The target was a bacterial MEKHLA domain-containing protein.

Target sequence: MLYRERHRSRTDSTISVEMLPMIPLYRDPAFYQLLADSYARLLGRPLVQQAMPVTEATEWLYEHAPFAVLAHNTDPDPLFIYGNKAAQRRFGYSWDEITRLPSRLSAEAPNREERQQFLARVQRLGYEAGYKGVRITKSGQRFMIEEATLWQLLDTDGKLHGQAVVVPRTRDL

Starting minibinder sequence: SEEAMVDEIMRRMRSKTLKSKYLEARQRYTRAGGDLSKISLEDVLTILAFHVLMYAAGASPARKAEIARRALRAALRLRR

Folding the sequences together gives this model.
Amino acid sequence: MLYRERHRSRTDSTISVEMLPMIPLYRDPAFYQLLADSYARLLGRPLVQQAMPVTEATEWLYEHAPFAVLAHNTDPDPLFIYGNKAAQRRFGYSWDEITRLPSRLSAEAPNREERQQFLARVQRLGYEAGYKGVRITKSGQRFMIEEATLWQLLDTDGKLHGQAVVVPRTRDL
Amino acid sequence: SEEAMVDEIMRRMRSKTLKSKYLEARQRYTRAGGDLSKISLEDVLTILAFHVLMYAAGASPARKAEIARRALRAALRLRR
């Protein structure tokens, strides 16, 4: 990758035309916009607090955000399609591993009543805030996510692409 | 042909559903491990249409077609 400073004489990233087919998926601003715009529409507040250009925000969310973000698709057995570096560190998976992982394998199922109530709220509201749940690392260790927000990844046309979670806090079990 | 595929990329760039179709194609690309040879040509054309549109916002149609042609050639090399 050719390095250039954006504020002086060089940019810190340059995308040539020949790289367009190879844009890394975790650096894709269109997916970042899906995450951030769906969150803001549903929750009424921004996912990323700092105002910054979309390209910078895409990189910041993936590389530098102190909170975990994960998203899975709408398959009958949903697969993760995104996990930032904080999520990768917490769950013990690389990008390649986490984007091949069924989301059910990272979590313990809640009890039946809790699950039914949760699904009803998410179906009605499109999100759930203040969520807690047990998650499972690659090595099989259990931990609690706390104060999490789950939201539906609805695009501007109203099509559902999956569900995402932002996890500001975890606790070892 | 190459020219037919460039024409299709240009047509998709004008579609009202491009972003939604792109997000769907991107999910299949992710499931394929980011390997262009493991997704359909249709998905490749959709991905290229969206990336060219983002890269070349404001460029003339002729300039967009040239960019699309170059990107397509690169994609076809990666698929071989």

All structures and changes in binding described here were predicted by computer, and none was measured in the lab.

In the first step, alanine in place of the binder's Leu23 was predicted to weaken binding. From helix 2, the leucine had rested against the target's Leu34 and His161. With alanine, the binder could not be placed reliably on the target, so there were no new contacts to inspect. A methyl group was probably too small to cover this surface, and the starting design remained the running best.

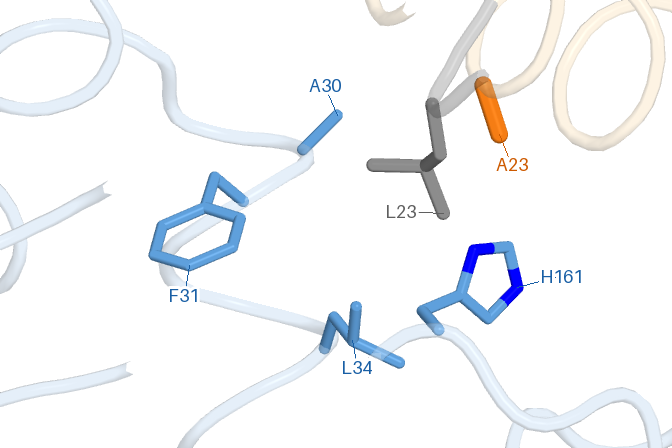
Alanine in place of Leu23, with the old side chain gray, the new one orange, and target residues Ala30, Phe31, Leu34 and His161 blue. Each close-up shows one of several predicted models, with close polar atoms joined by dashes; some don't hold up in repeat predictions, and the text doesn't count them.

Leucine in place of Arg26, together with aspartate in place of Arg70, was expected to lower affinity. The binder's Arg26, in helix 2, had formed a salt bridge with target Asp28, and its Arg70, in helix 4, with target Glu18. No dependable complex emerged for the variant, which was dropped. Aspartate may have repelled the target's glutamate, but the two mutations could not be judged separately.

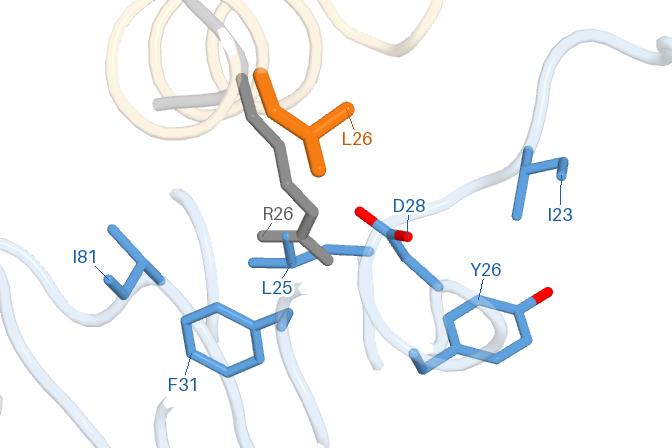
Leucine in place of Arg26, near target Leu25, Asp28 and Phe31.

Methionine in place of Leu78 was predicted to leave the binder about as able to bind as before. Both side chains lay against target Met22 from helix 4, so one greasy group apparently stood in for another of similar size. Leucine stayed.

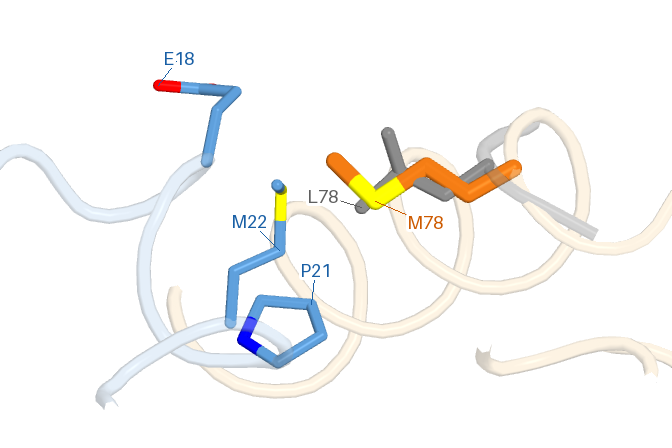
Methionine in place of Leu78, with target Glu18, Pro21 and Met22.

Next to the running best, the variant with valine in place of Ala74 was modelled to bind better, and it was carried forward. This helix 4 alanine had sat against target Glu18, which valine only grazed, so the local contacts did not explain the gain. Elsewhere, binder Ser20 acquired a hydrogen bond to target Asp155, and binder Leu23 and Thr30 reached target Phe31 and Trp95, while some packing on target Val17, Leu20 and Ile23 disappeared. The extra bulk may have shifted how the whole binder sat.

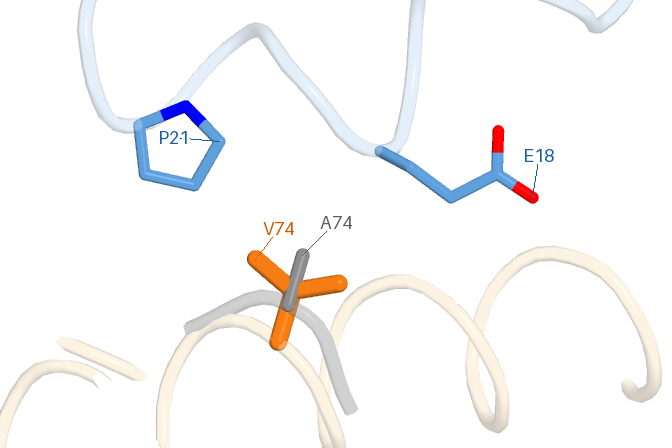
Valine in place of Ala74, beside target Glu18 and Pro21.

The next mutation was arginine in place of His51, and the computed verdict was that it stabilized binding. In the running best, this helix 3 histidine had touched only target Leu20. Arginine lay along both Leu20 and Ile23 of the target and hydrogen-bonded to their backbones. It probably suited the site because its long stem can cover nonpolar side chains while its tip donates hydrogen bonds to exposed carbonyls. The mutation was kept.

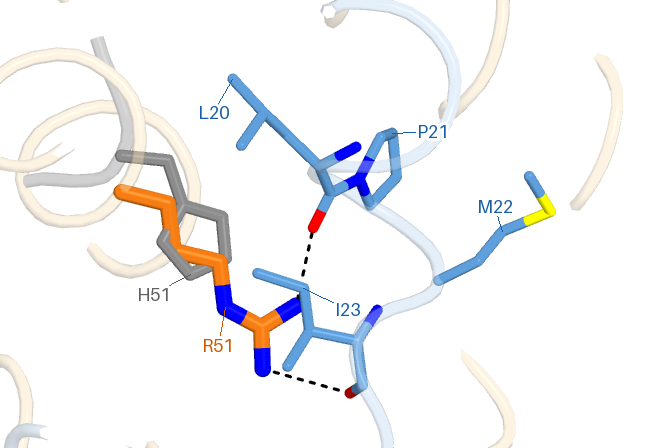
Arginine in place of His51, alongside target Leu20, Pro21, Met22 and Ile23.

Tryptophan in place of Ser20, combined with phenylalanine in place of Tyr29, greatly weakened predicted binding. Both sites lay in helix 2. The serine had skimmed a polar patch of target Asp155, Asp157, Lys159 and His161, whereas tryptophan leaned on Lys159 alone. Phenylalanine, lacking a hydroxyl, lost the tyrosine's hydrogen bond to the backbone of target Pro21 and traded contact with target Leu25 for Met22. Either bulk at the polar patch or the missing bond could have been responsible, and neither mutation was retained.

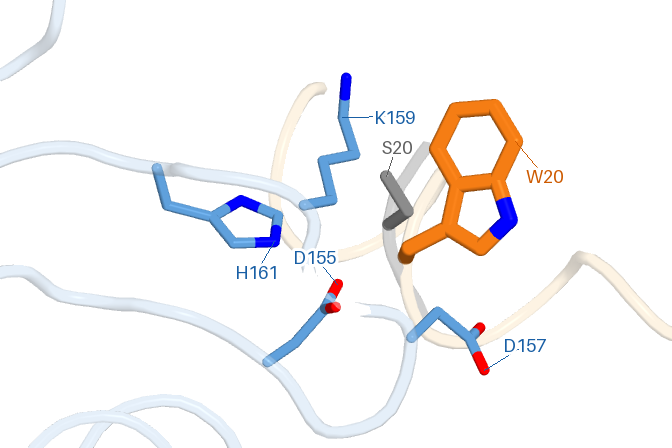
Tryptophan in place of Ser20, with target Asp155, Asp157, Lys159 and His161.

In silico, glutamate in place of Tyr55 lowered the expected affinity. From helix 3, the tyrosine had spread across target Ile15, Ser16, Val17 and Leu20, also hydrogen-bonding to the backbone of Ile15. Glutamate kept only the contact with Leu20. A smaller, charged side chain seemed a poor cover for this largely nonpolar stretch, and tyrosine stayed.

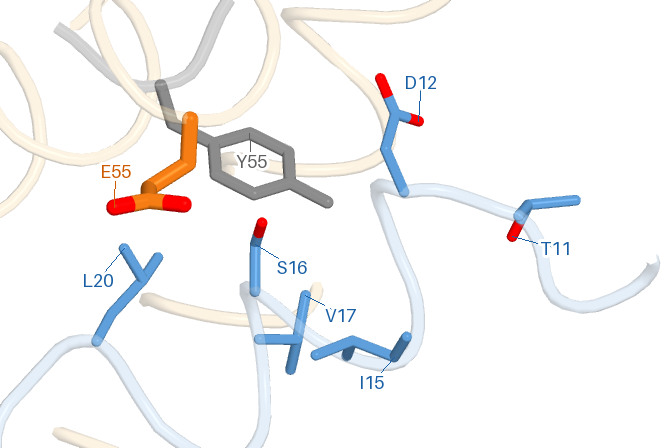
Glutamate in place of Tyr55, near target Ile15, Ser16, Val17 and Leu20.

Histidine in place of Tyr22 left the binder, by prediction, roughly as able to bind the target. The smaller ring in helix 2 still met target Ala30 but gave up the tyrosine's packing and hydrogen bond with target Asp28. That bond may have mattered little, or new packing of binder Arg26 against the same aspartate may have compensated. The running best was unchanged.

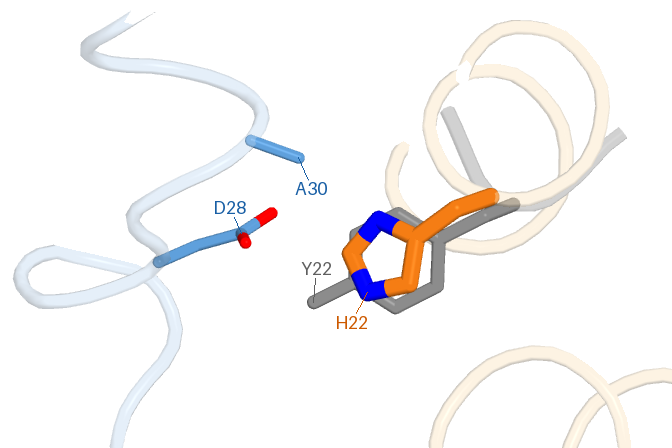
Histidine in place of Tyr22, beside target Asp28 and Ala30.

Compared with the running best, the variant with methionine in place of Arg26 was predicted to bind better, and it was adopted. Arginine had made a salt bridge to target Asp28, hydrogen bonds to the backbones of target Leu25 and Ile81, and packing contacts with target Leu25 and Phe31. Methionine retained only the packing against Leu25, while binder Thr30 regained a contact with target Trp95. The contacts alone did not account for the improvement. One possibility was that stripping water from arginine's charge had cost more than its polar bonds repaid.

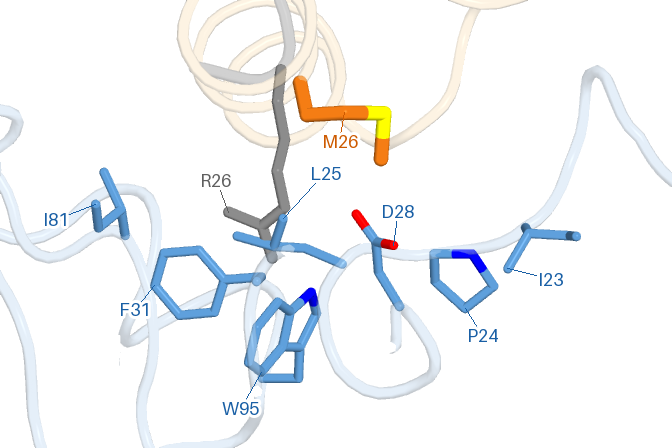
Methionine in place of Arg26, among target Leu25, Asp28, Phe31, Ile81 and Trp95.

The following step paired methionine in place of Ser1 with isoleucine in place of Gln27, a combination computed to stabilize binding. The binder's first residue made no lasting contact in either form. In helix 2, isoleucine stayed against target Ile81 but lost glutamine's hydrogen bond to the backbone of target His161. Binder Glu24 now touched and hydrogen-bonded to that histidine, giving up its salt bridge with target Lys159. A nonpolar partner for target Ile81 made chemical sense, although neither mutation was tested alone. Both joined the running best.

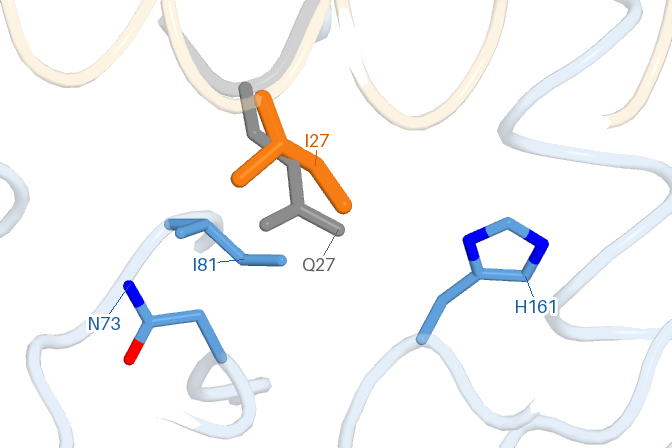
Isoleucine in place of Gln27, with target Asn73, Ile81 and His161.

Glutamine in place of Gly33 had no appreciable effect on predicted binding. The glycine, in a binder loop, had no persistent partner, whereas glutamine hydrogen-bonded to target Thr99 and lay against target Arg100. Such contacts may only just have paid for immobilizing a flexible side chain that water solvates well. Glycine was retained.

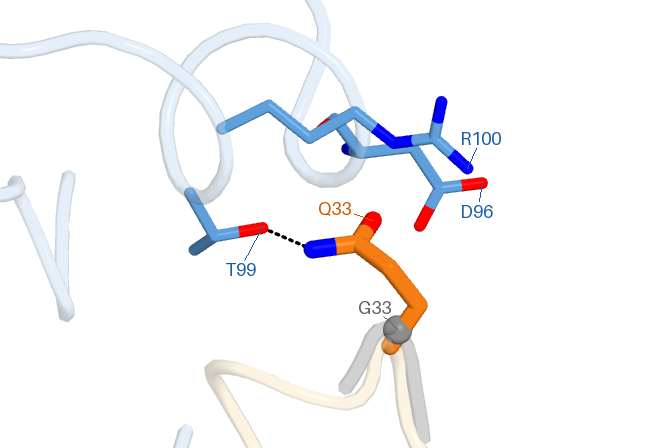
Glutamine in place of Gly33, near target Asp96, Thr99 and Arg100.

Phenylalanine in place of Leu23, along with asparagine in place of Ile27, was expected to reduce affinity. Phenylalanine preserved the leucine's contacts with target Ala30, Phe31 and His161 and added Leu34. Asparagine, however, merely brushed target Asn73 and Ile81, where isoleucine had packed against the latter. Binder Lys19 also lost its hydrogen bond to target Gln33, and binder Ser20 its bonds to target Asp155 and Asp157. The larger ring may have displaced helix 2, or the short amide may have left a gap. The pair was discarded.

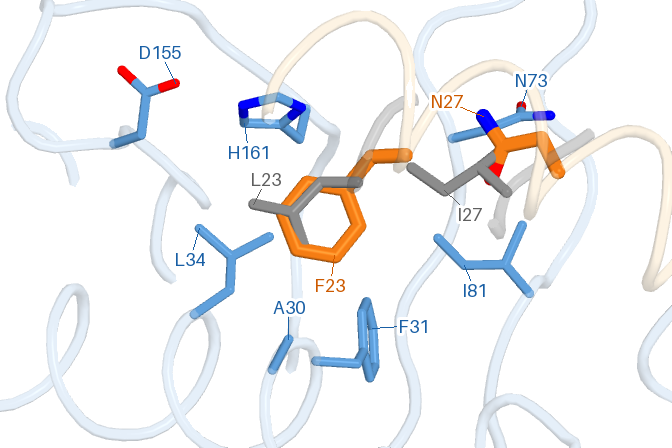
Phenylalanine in place of Leu23 and asparagine in place of Ile27, with target Ala30, Phe31, Leu34, Asn73, Ile81 and His161.

With glutamine in place of Leu78, the binder was modelled as about equally able to bind. Glutamine met target Met22 just as leucine and methionine had, suggesting that this position accepted polar and nonpolar side chains of similar length. Leucine again stayed.

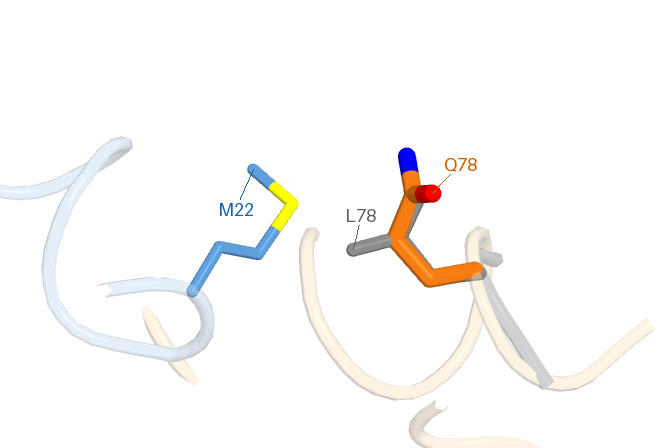
Glutamine in place of Leu78, beside target Met22.

Against the running best, a variant with glycine in place of Tyr22 and tyrosine in place of Arg31 was predicted to bind worse. In helix 2, the arginine had touched only target Leu79. The new tyrosine covered target Leu79, Phe80, Ile81 and Thr99, with hydrogen bonds to target Asn73 and the nearby backbone. Glycine, meanwhile, lost hold of target Asp28 and Ala30, and its flexibility may have loosened the helix. Any benefit from the new tyrosine could not be separated from the glycine's effect, and both were set aside.

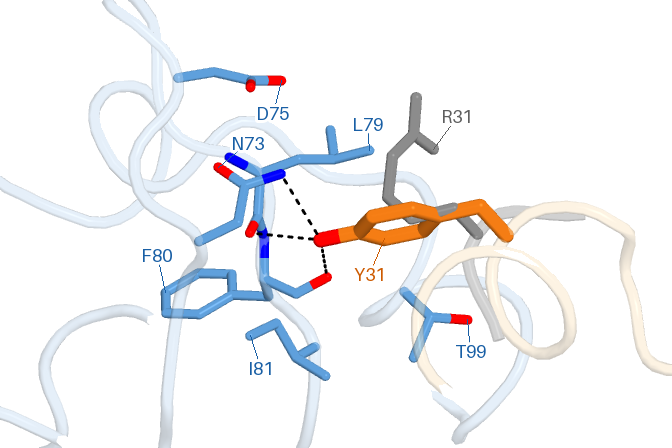
Tyrosine in place of Arg31, among target Asn73, Leu79, Phe80, Ile81 and Thr99.

For valine in place of Phe50, the computed verdict was that it destabilized binding. The phenylalanine had reached from helix 3 to target Ala30, while valine, probably too short, made no consistent contact. The hydrogen bond from binder Lys19 to target Gln33 also vanished, as did packing on target Trp95 and Ser16. Phenylalanine was kept.

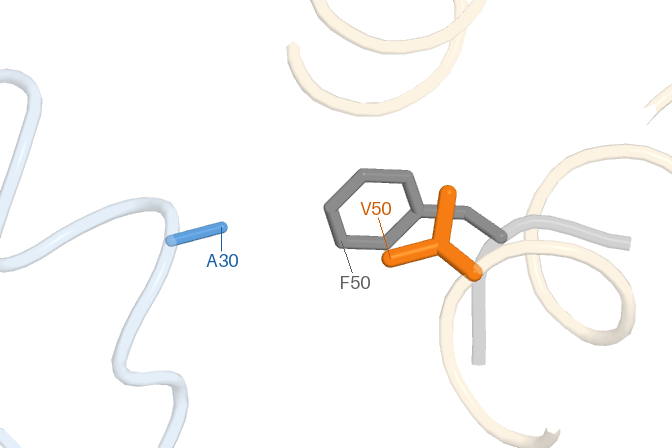
Valine in place of Phe50, near target Ala30.

The overall best design carried Met1, Met26, Ile27, Arg51 and Val74, and it was predicted to bind far better than the starting design.

Final sequence: MEEAMVDEIMRRMRSKTLKSKYLEAMIRYTRAGGDLSKISLEDVLTILAFRVLMYAAGASPARKAEIARRALRVALRLRR

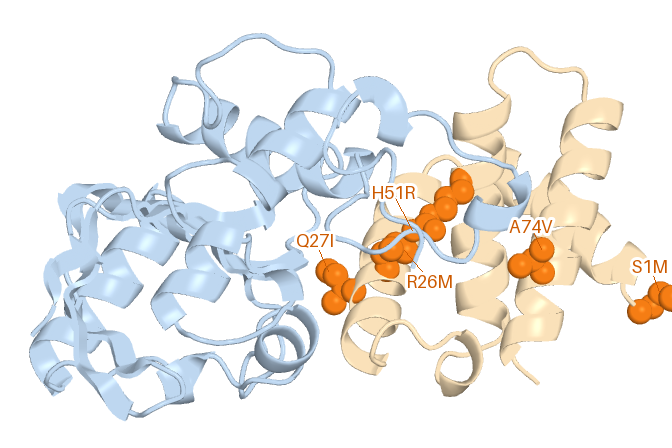
The whole final complex, with the target pale blue, the binder pale orange and the side chains that differ from the start as orange spheres.

Taken together, the predictions favored a nonpolar face on binder helix 2: Leu23 against target Ala30, Phe31 and His161, Met26 against target Leu25, and probably Ile27 against target Ile81. Around that face, binder Lys19, Ser20, Tyr22 and Glu24 supplied hydrogen bonds. On helix 3, they favored arginine at position 51 to engage the backbone of target Leu20 and Ile23, with aromatic rings at 50 and 55 to reach target Ala30 and the stretch around target Val17. On helix 4, valine was preferred to alanine at 74, Arg70 kept its salt bridge with target Glu18, and position 78 was tolerant.

The predictions disfavored shrinking binder Leu23 or Phe50 and putting an acid at position 55. Less certainly, because each came with a second mutation, they argued against bulk at binder positions 20 and 23, glycine at 22, a short polar side chain at 27, loss of the hydroxyl at 29 and a negative charge at 70.